The target is a LuxR-family bacterial regulatory protein from Enterobacterales.

Target sequence: MKPFYINNLPAYYRLFPKLSKREIEILSMSCAGLDRNEIAIELNISVHTVNNHFNNAVTKYELKSLCKLKALFYFVINESRANSADGLSE

Starting nanobody, numbered sequentially along the chain: EVQLLESGGGEVQPGGSLRLSCAASGFTFSRSSMHWYRQAPGKQREWVSTIYVTGIAYYAESVKGRFTISRDNAKNTLYLQMSSLRAEDTAVYYCARISASNDYYDVWGQGTLVTVKP

The predicted pose of the binder on its target:
């Protein structure tokens, strides 16, 4: 049984509008520790397709590596969560 | 309270320029990623540009090369410099702060109208 990697992603789609839904899904799974084969199984697609999604995402963000894209992805999400409490009095 | 207030809209000729501003209050602006969206009459709101907390900026393909997003953290102000404006850029422009948490709302301004005369 593969570990579940449940990503509720609606905010991520809005945070990363240049990325496709599938690109955000694979970045989330990668940041959660899944390797490319595990991601391919989870999404019922080929590893070649997973690789293409990563390459497209890196290209869209004009970064030098997947590592840099994952770092940006993780940092933006964490800062967005840390700052969401600032305006609770609405 | 968290507020965003856009300004700087108006009427321009094709090929013209405008600079939009978005004054932010009620949250830590310097630690927030900020976004511009626009909505043309009868159309869905569409993404225009994002500047992340890192300072890195990205653009929709339809505006890339013509628009520049920037921020001034000391003034809590987000900017959109628009150049080479076209009729299809006519829309109400909104700034936004997007929350990654399900417990908090995205924050939107009321919008500022940009009209590019045909």
């Amino acid at each position: 049984m593969k570990p579940f990697y449940i990503n509720n992603l609606p905010a991520y789609y809005r945070l990363f509008p240049k990325l496709s839904k599938r690109e955000i899904e694979i970045l989330s799974m990668s940041c959660a520790g899944l390797d490319r084969n595990e991601i391919a199984i989870e999404l019922n697609i080929s590893v070649h397709t997973v690789n293409n999604h990563f390459n497209n995402a890196v290209t869209k963000y004009e970064l030098k590596s997947l590592c840099k894209l994952k770092a940006l992805f993780y940092f933006v999400i964490n800062e967005s969560r840390a700052n969401s409490a600032d305006g609770l009095s609405e | 309270e968290v507020q965003l207030l856009e300004s700087g809209g108006g009427e321009v000729q094709p090929g013209g320029s405008l600079r939009l501003s978005c004054a932010a209050s009620g949250f830590t602006f310097s630690r927030s990623s900020m976004h511009w969206y626009r909505q043309a009459p009868g159309k869905q709101r569409e993404w225009v540009s994002t500047i992340y907390v890192t300072g890195i900026a990205y653009y929709a393909e339809s505006v890339k090369g013509r628009f520049t997003i920037s921020r001034d953290n000391a003034k809590n102000t987000l900017y959109l410099q628009m150049s080479s404006l076209r009729a299809e850029d006519t829309a109400v422009y909104y700034c936004a702060r997007i929350s990654a948490s399900n417990d908090y709302y995205d924050v939107w301004g009321q919008g500022t109208l940009v009209t590019v005369k045909p």

All structures and effects on binding here are computed rather than measured, with each verdict reflecting how a prediction model rates the interface.

## Variant 1: two CDR2 tyrosines

Together, the binder mutations Tyr52→Val and Tyr58→Arg are predicted to be severely harmful. In the starting design, Tyr52 lies against target Phe16, Tyr61 and Val76 and hydrogen-bonds to Tyr61 and the Leu15 backbone. Binder Tyr58 rests on target Lys18 and Tyr61 and bonds to the latter's backbone. The variant cannot be placed reliably, suggesting that one or both rings anchor this site. The starting design remains the incumbent.

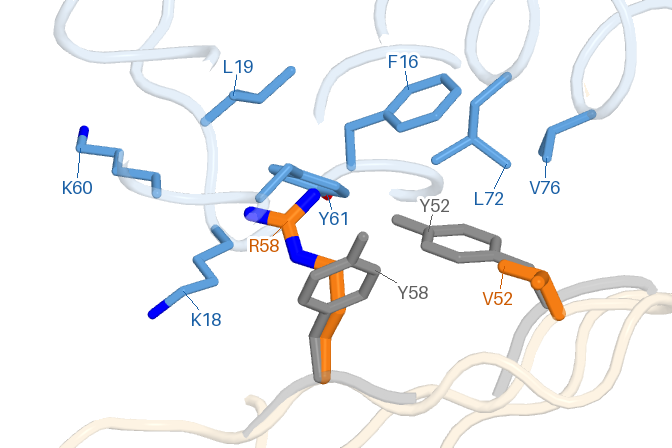
Tyr52→Val and Tyr58→Arg are laid onto the earlier pose, with old side chains gray, new ones orange, and target residues, including Phe16, Lys18 and Tyr61, blue. Each close-up shows one of several predicted models, with close polar atoms joined by dashes; the description keeps to bonds found in a majority of the models.

## Variant 2: positions 31, 52 and 99

Arg31→Thr, Tyr52→Lys and Ser99→Tyr leave predicted affinity about the same and are not kept. The binder adopts a different pose: Lys52 meets target Glu38 and forms a salt bridge with Glu42, Tyr99 bonds through its backbone to target Arg36, and Thr31 has no lasting partner. The tie therefore says little about whether lysine can replace tyrosine at the original site.

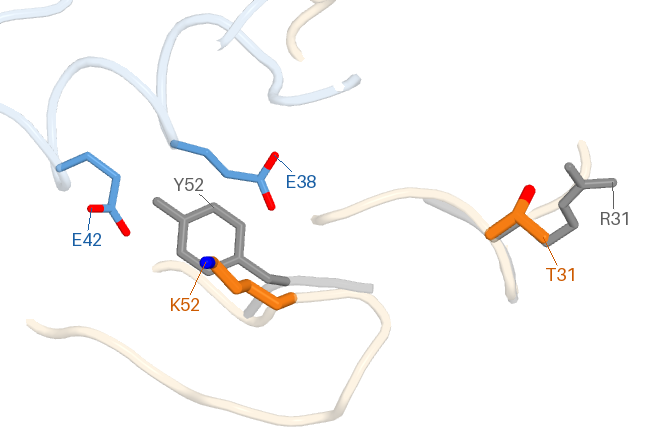
Tyr52→Lys and Arg31→Thr appear with target Glu38 and Glu42, the old binder laid onto the new pose.

## Variant 3: position 31

Arg31→Asn is predicted to be harmless but brings no gain, so the incumbent stands. Asparagine gives up the salt bridge to target Glu79 while keeping the backbone hydrogen bond to target Asn83. The bridge appears dispensable, as surface charge pairs competing with water often are.

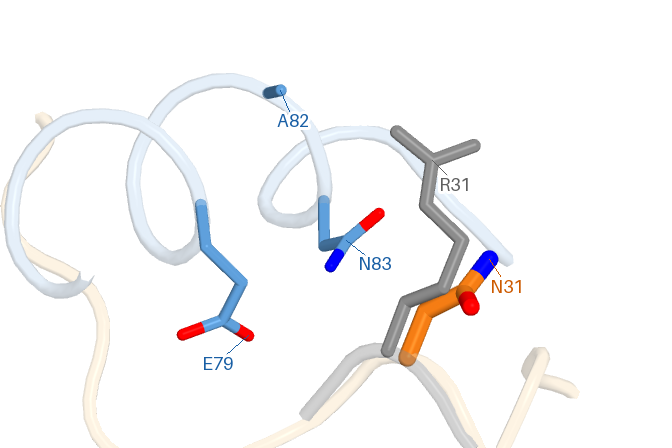
Arg31→Asn is shown beside target Glu79, Ala82 and Asn83.

## Variant 4: positions 53, 54 and 101

The combination of Val53→Ser, Thr54→Ile and Ser101→Asp is expected to enhance affinity and becomes the incumbent. Ser53 trades valine's contacts with target Phe75 and Glu79 for a hydrogen bond to Glu79, while Ile54 offers Phe75 a more hydrophobic neighbor. Where Ser101 only grazes target Arg81 and Ser84, aspartate forms a salt bridge with the first and a hydrogen bond with the second, and its backbone bonds to target Asn8. Each match is chemically sensible, but their contributions cannot be separated.

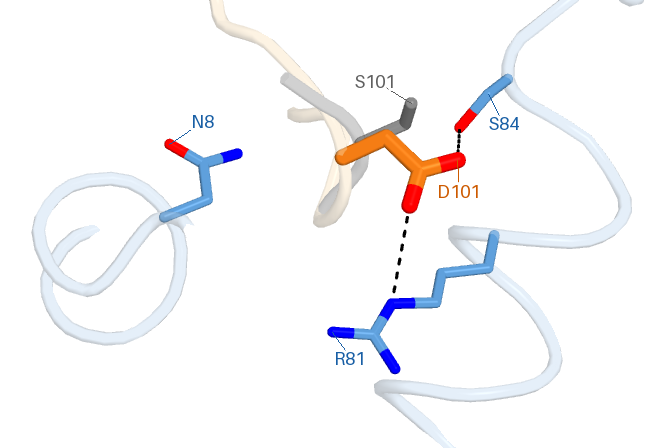
Ser101→Asp is shown with target Asn8, Arg81 and Ser84.

## Variant 5: positions 27, 58 and 101

With Phe27→Arg, Tyr58→Trp and Asp101→Leu, the design is inferior by the score and is set aside. Position 27 loses its contact with target Asp86. Trp58 covers target Lys18, Lys60 and Tyr61 but lacks tyrosine's bond to the Tyr61 backbone. Leu101 still meets target Arg81 and Ser84, without the salt bridge or hydrogen bonds. Extra nonpolar surface may be a poor substitute for these polar links.

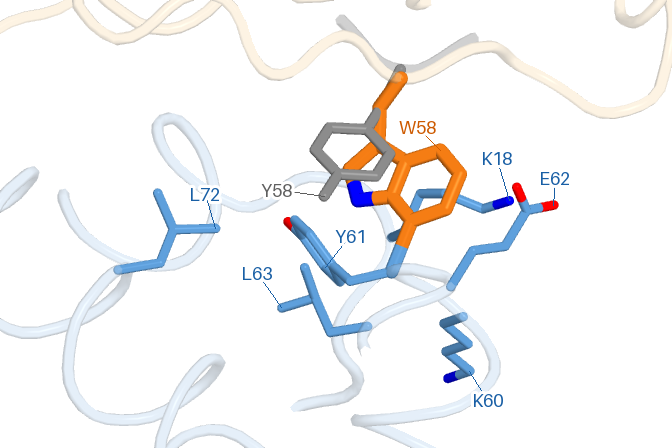
Tyr58→Trp is drawn among target residues including Lys18, Lys60 and Tyr61.

## Variant 6: positions 58, 98 and 106

Tyr58→Phe, Ile98→Asp and Asp106→Pro are expected to reduce affinity and are dropped. Phe58 keeps the ring contacts but has no hydroxyl for the target Tyr61 backbone. Asp98 takes over the salt bridge to target Arg14 that position 106 surrenders, yet loses isoleucine's contact with target Leu15 and its backbone bond to Ser80. Any of these losses could contribute.

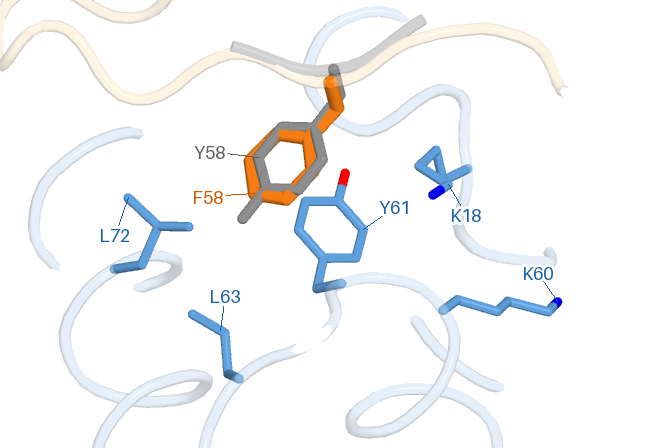
Tyr58→Phe appears with target residues including Lys18, Tyr61 and Leu72.

## Variant 7: positions 31, 53 and 100

No clear change in affinity is predicted for Arg31→Asn, Ser53→Phe and Ala100→Ser, and the incumbent stays. Phe53 exchanges the hydrogen bond to target Glu79 for broader contact across Phe75, Val76 and Glu79, while binder Ile54 moves from target Phe75 to Leu72. Ser100 bonds to the target Ile77 backbone, but the link from this position to target Ser80 goes, and Asn31 contributes little contact. Gains and losses may cancel.

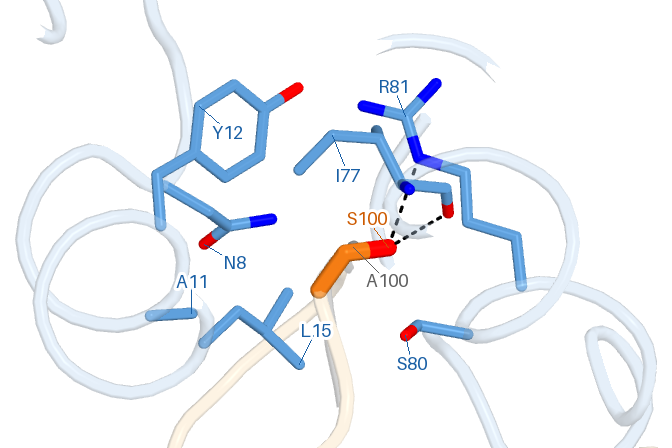
Ala100→Ser is shown among target residues including Asn8, Ile77 and Ser80.

## Variant 8: glycine at 53

Ser53→Gly is level with the incumbent by the score and is not adopted. Glycine uses its backbone to hydrogen-bond to target Glu79, which may stand in for serine's bond. Elsewhere, binder Ser33 gains a bond to target Ser80 as binder Ile98 loses one.

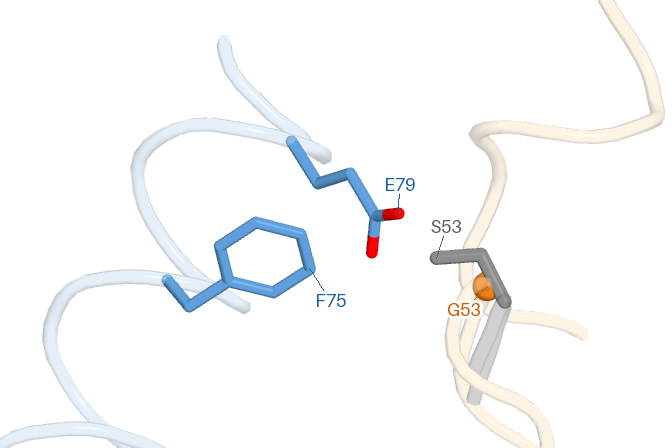
Ser53→Gly is shown beside target Phe75 and Glu79.

## Variant 9: tyrosine at 53

Ser53→Tyr is predicted to be harmless, with no advantage, so serine stays. The ring spreads over target Phe75, Val76 and Glu79, but the hydrogen bond to Glu79 disappears and binder Ile54 loses Phe75. As with phenylalanine, a large residue here seems to take over its neighbor's surface. Since glycine also ties, position 53 appears tolerant of size.

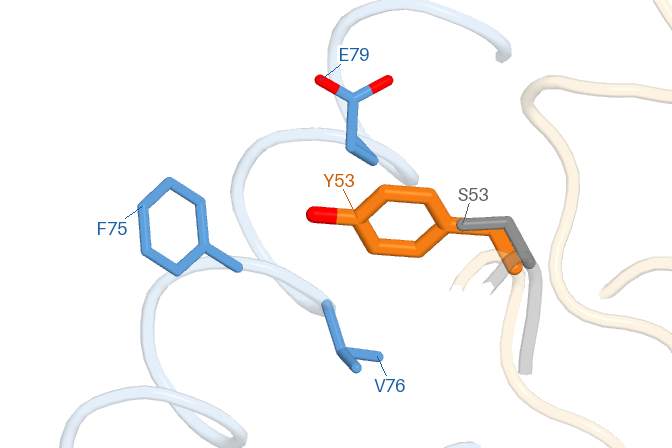
Ser53→Tyr appears with target Phe75, Val76 and Glu79.

## Variant 10: positions 27 and 101

Pairing Phe27→His with Asp101→Thr leaves expected affinity essentially unchanged, and neither is retained. His27 loses touch with target Asp86, and Thr101 only brushes target Asn8, Ala11 and Ser84, with no bridge to Arg81. The contacts do not explain why so much can go at so little cost. This cautions against crediting Asp101 alone for variant 4, or blaming its loss for variant 5.

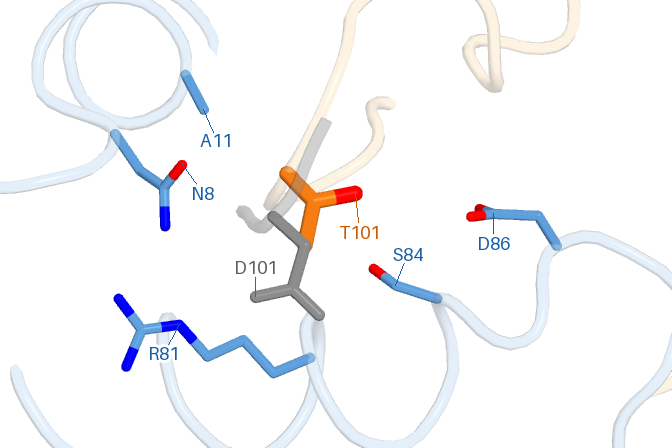
Asp101→Thr is drawn with target residues including Asn8, Arg81 and Ser84.

## Variant 11: positions 53 and 105

Ser53→Thr with Tyr105→Ile is predicted to be harmful, so the incumbent holds. Thr53 preserves the hydrogen bond to target Glu79, whereas Ile105 loses tyrosine's contacts with target Ser84 and Leu88. Binder Asp101 also loses its bond to target Asn8 and its bridge to Arg81. Given the tolerance at 53, disturbance of CDR3 by Ile105 is the likelier cause.

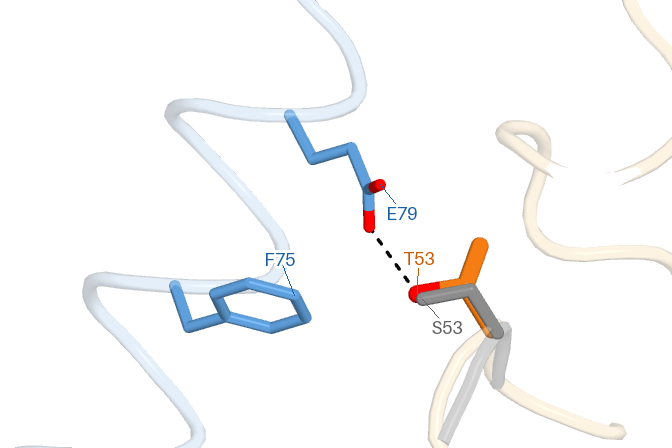
Ser53→Thr is shown next to target Phe75 and Glu79.

## Variant 12: positions 52 and 97

Tyr52→Leu and Arg97→Lys are expected to reduce affinity sharply and are discarded. No dependable pose emerges. In the incumbent, Arg97 only skims target Asn83, Ser84 and Asp86, while Tyr52 bonds to the target Leu15 backbone and nestles against Phe16, Leu72 and Val76. Suspicion falls mainly on position 52, where leucine supplies neither ring nor hydroxyl.

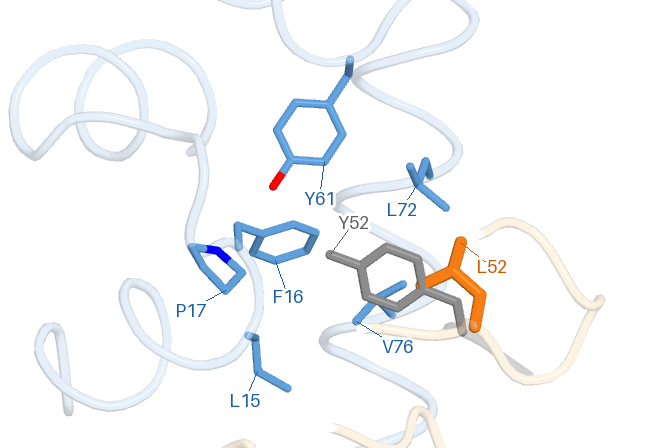
Tyr52→Leu is laid onto the earlier pose, among target residues including Leu15, Phe16 and Val76.

## Variant 13: position 35

His35→Trp is predicted to be helpful and joins the incumbent. Histidine contacts only target Leu15, whereas the larger indole spans Leu15 and Pro17. Aromatic faces pair well with proline rings, so better coverage of this nonpolar patch is a plausible reason. Binder Ser32 also gains a hydrogen bond to target Asn83, and the binder Tyr59 backbone gains one to target Lys18. Here the benefit belongs to a single mutation.

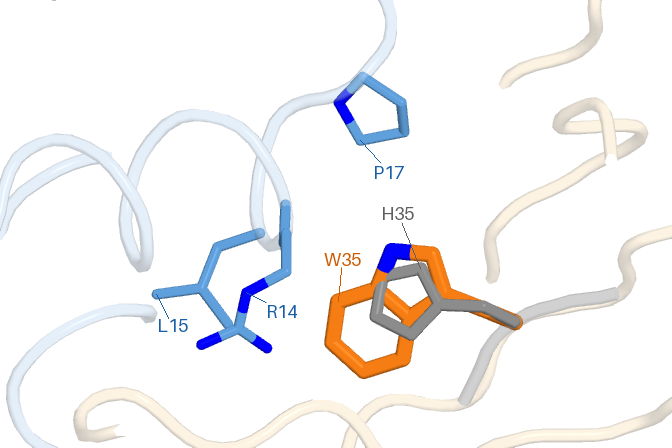
His35→Trp appears with target Arg14, Leu15 and Pro17.

## Variant 14: positions 56, 102 and 104

Ile56→Leu, Asn102→Pro and Tyr104→Ser together tie by the score and are not carried forward. Leu56 reaches target Leu72, where isoleucine has no stable contact. Pro102 and Ser104 sit at the fringe, near target Asn8 and Ser84 respectively. CDR3 gains backbone bonds to target Ser80 but loses some contacts with Arg14, perhaps an even exchange.

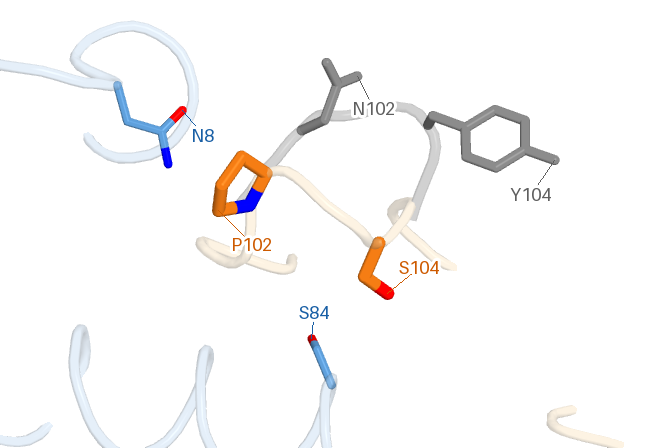
Asn102→Pro and Tyr104→Ser are shown with target Asn8 and Ser84, the old binder laid onto the new pose.

## Variant 15: positions 35, 53 and 98

The variant carrying Trp35→Ile, Ser53→His and Ile98→Leu is far inferior by the score and is rejected. Ile35 no longer reaches target Leu15 or Pro17, Leu98 keeps Leu15 but loses Arg14, and His53 leans on target Phe75 instead of bonding to Glu79. The pose shifts, and binder Trp47 leaves target Lys18. A loosened hold on the target's Arg14 to Lys18 stretch probably explains much of the decline.

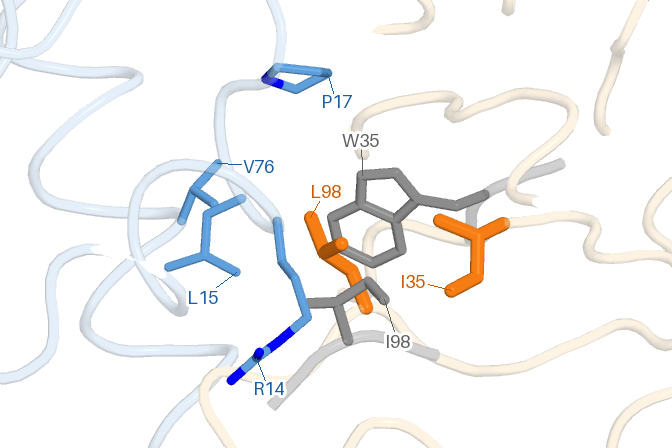
Trp35→Ile and Ile98→Leu are drawn with target Arg14, Leu15, Pro17 and Val76.

## Variant 16: position 104

On its own, Tyr104→Ser is predicted to be harmless, without displacing the incumbent. Neither residue holds a lasting contact with the target, which fits a dispensable ring. Other contacts reshuffle, with binder Ala100 meeting target Ile77 and CDR1 losing bonds to target Asn83.

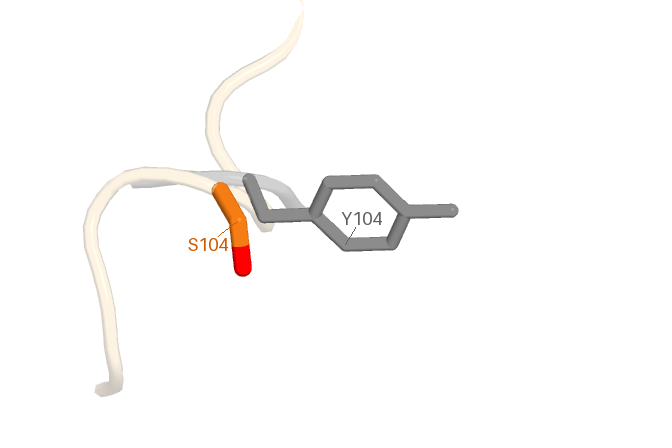
Tyr104→Ser is shown with no target residue close enough to draw.

## Variant 17: positions 27, 31 and 58

Combining Phe27→Tyr, Arg31→Glu and Tyr58→Asp is expected to reduce affinity, and none is kept. Position 27 stays peripheral. Glu31 loses the backbone bond to target Asn83 and brings a like charge near target Glu79. Asp58 gains a salt bridge to target Lys18, but binder Glu61 loses its own, and the tyrosine ring and its bond to the target Tyr61 backbone are gone. The new bridge may merely replace an existing one.

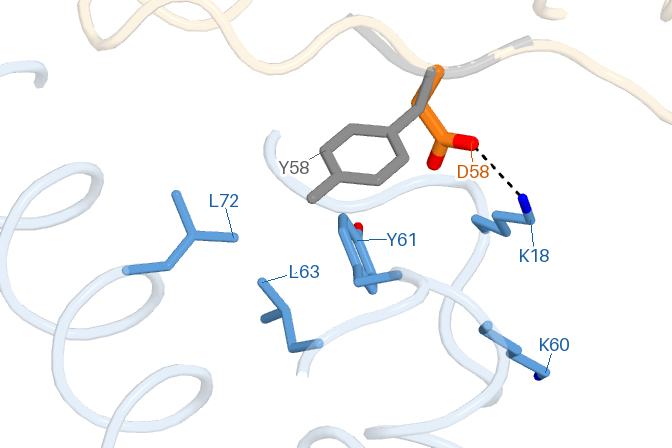
Tyr58→Asp appears among target residues including Lys18, Lys60 and Tyr61.

## Variant 18: positions 26, 53 and 54

Gly26→Tyr, Ser53→Gly and Ile54→Leu are predicted to be neutral overall, leaving the incumbent in place. Tyr26 finds no consistent partner, and Gly53 now only skirts target Glu79. Leu54 keeps target Phe75 while giving up Leu72, suggesting that either aliphatic side chain serves at this position.

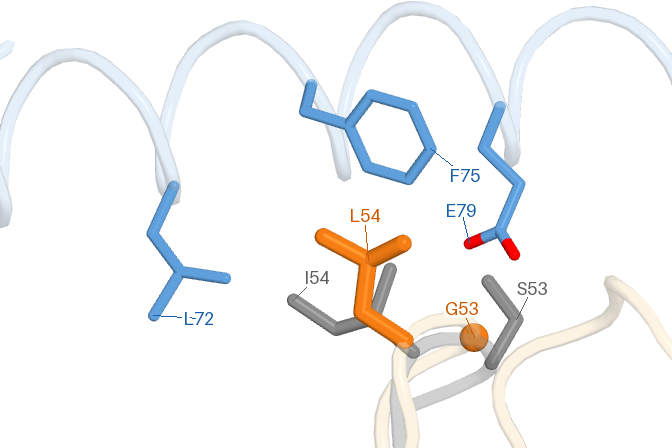
Ile54→Leu and Ser53→Gly are shown with target Leu72, Phe75 and Glu79.

## Variant 19: positions 56 and 57

Ile56→Leu with Ala57→Thr is superior by the score and becomes the incumbent. Leucine, which branches farther from the backbone than isoleucine, adds a hydrophobic contact with target Leu72. Position 57 has no stable target contact before or after. Elsewhere, binder Ser33 bonds to target Glu79 and binder Ala100 meets target Ile77. Leu56 is a tempting explanation, but it makes the same contact in the neutral variant 14, so Thr57 may help indirectly or the companion mutations there may mask a gain.

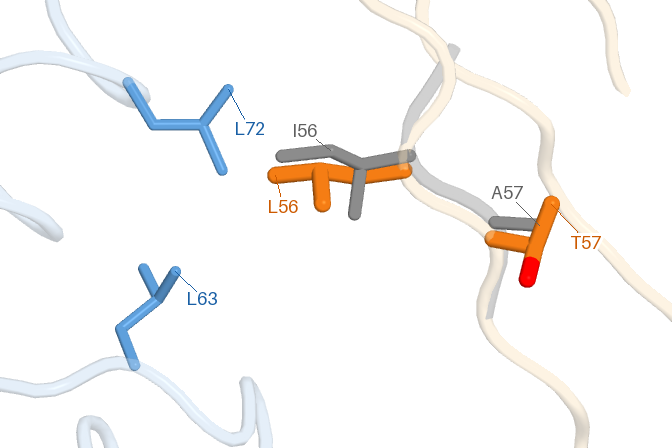
Ile56→Leu and Ala57→Thr are drawn with target Leu63 and Leu72.

## The resulting design

Variant 19 is the best overall, far superior to the start by the score, although its modelled interface is only moderately confident. It carries His35→Trp, Val53→Ser, Thr54→Ile, Ile56→Leu, Ala57→Thr and Ser101→Asp.

Final sequence: EVQLLESGGGEVQPGGSLRLSCAASGFTFSRSSMWWYRQAPGKQREWVSTIYSIGLTYYAESVKGRFTISRDNAKNTLYLQMSSLRAEDTAVYYCARISADNDYYDVWGQGTLVTVKP

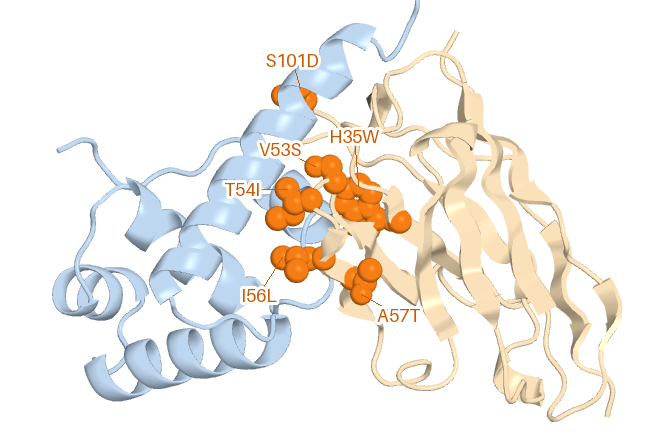
The whole final complex shows the target in pale blue and the binder in pale orange, with side chains that differ from the start as orange spheres.

## What this target wants

The predictions favor aromatic coverage of the target's Leu15 to Lys18 stretch and nearby Tyr61. Binder Trp35 has the cleanest support, and Trp47 and Ile98 contact the same stretch. Tyrosine is preferred at binder 52 and 58, probably because it combines a ring with a hydrogen bond to the target backbone. Every replacement at 58 accompanies a decline, and every replacement at 52 loses or changes the pose, though none is tested alone.

Around that core, the predictions favor aliphatic residues at binder 54 and 56 against target Leu72 and Phe75. Binder Asp101 and Asp106 complement target Arg81 and Arg14 respectively, although the Asp101 bridge appears optional. Binder 53 accepts small or aromatic side chains, 31 accepts asparagine, and 104 accepts serine.

The changes to avoid, on predicted affinity, are removing either of the tyrosines at 52 and 58, giving up nonpolar coverage at 35 and 98, and probably removing the ring at 105. Variants that gain a salt bridge by putting aspartate at 58 or 98 still fare worse, so the predictions favor keeping an aromatic at the former and isoleucine at the latter.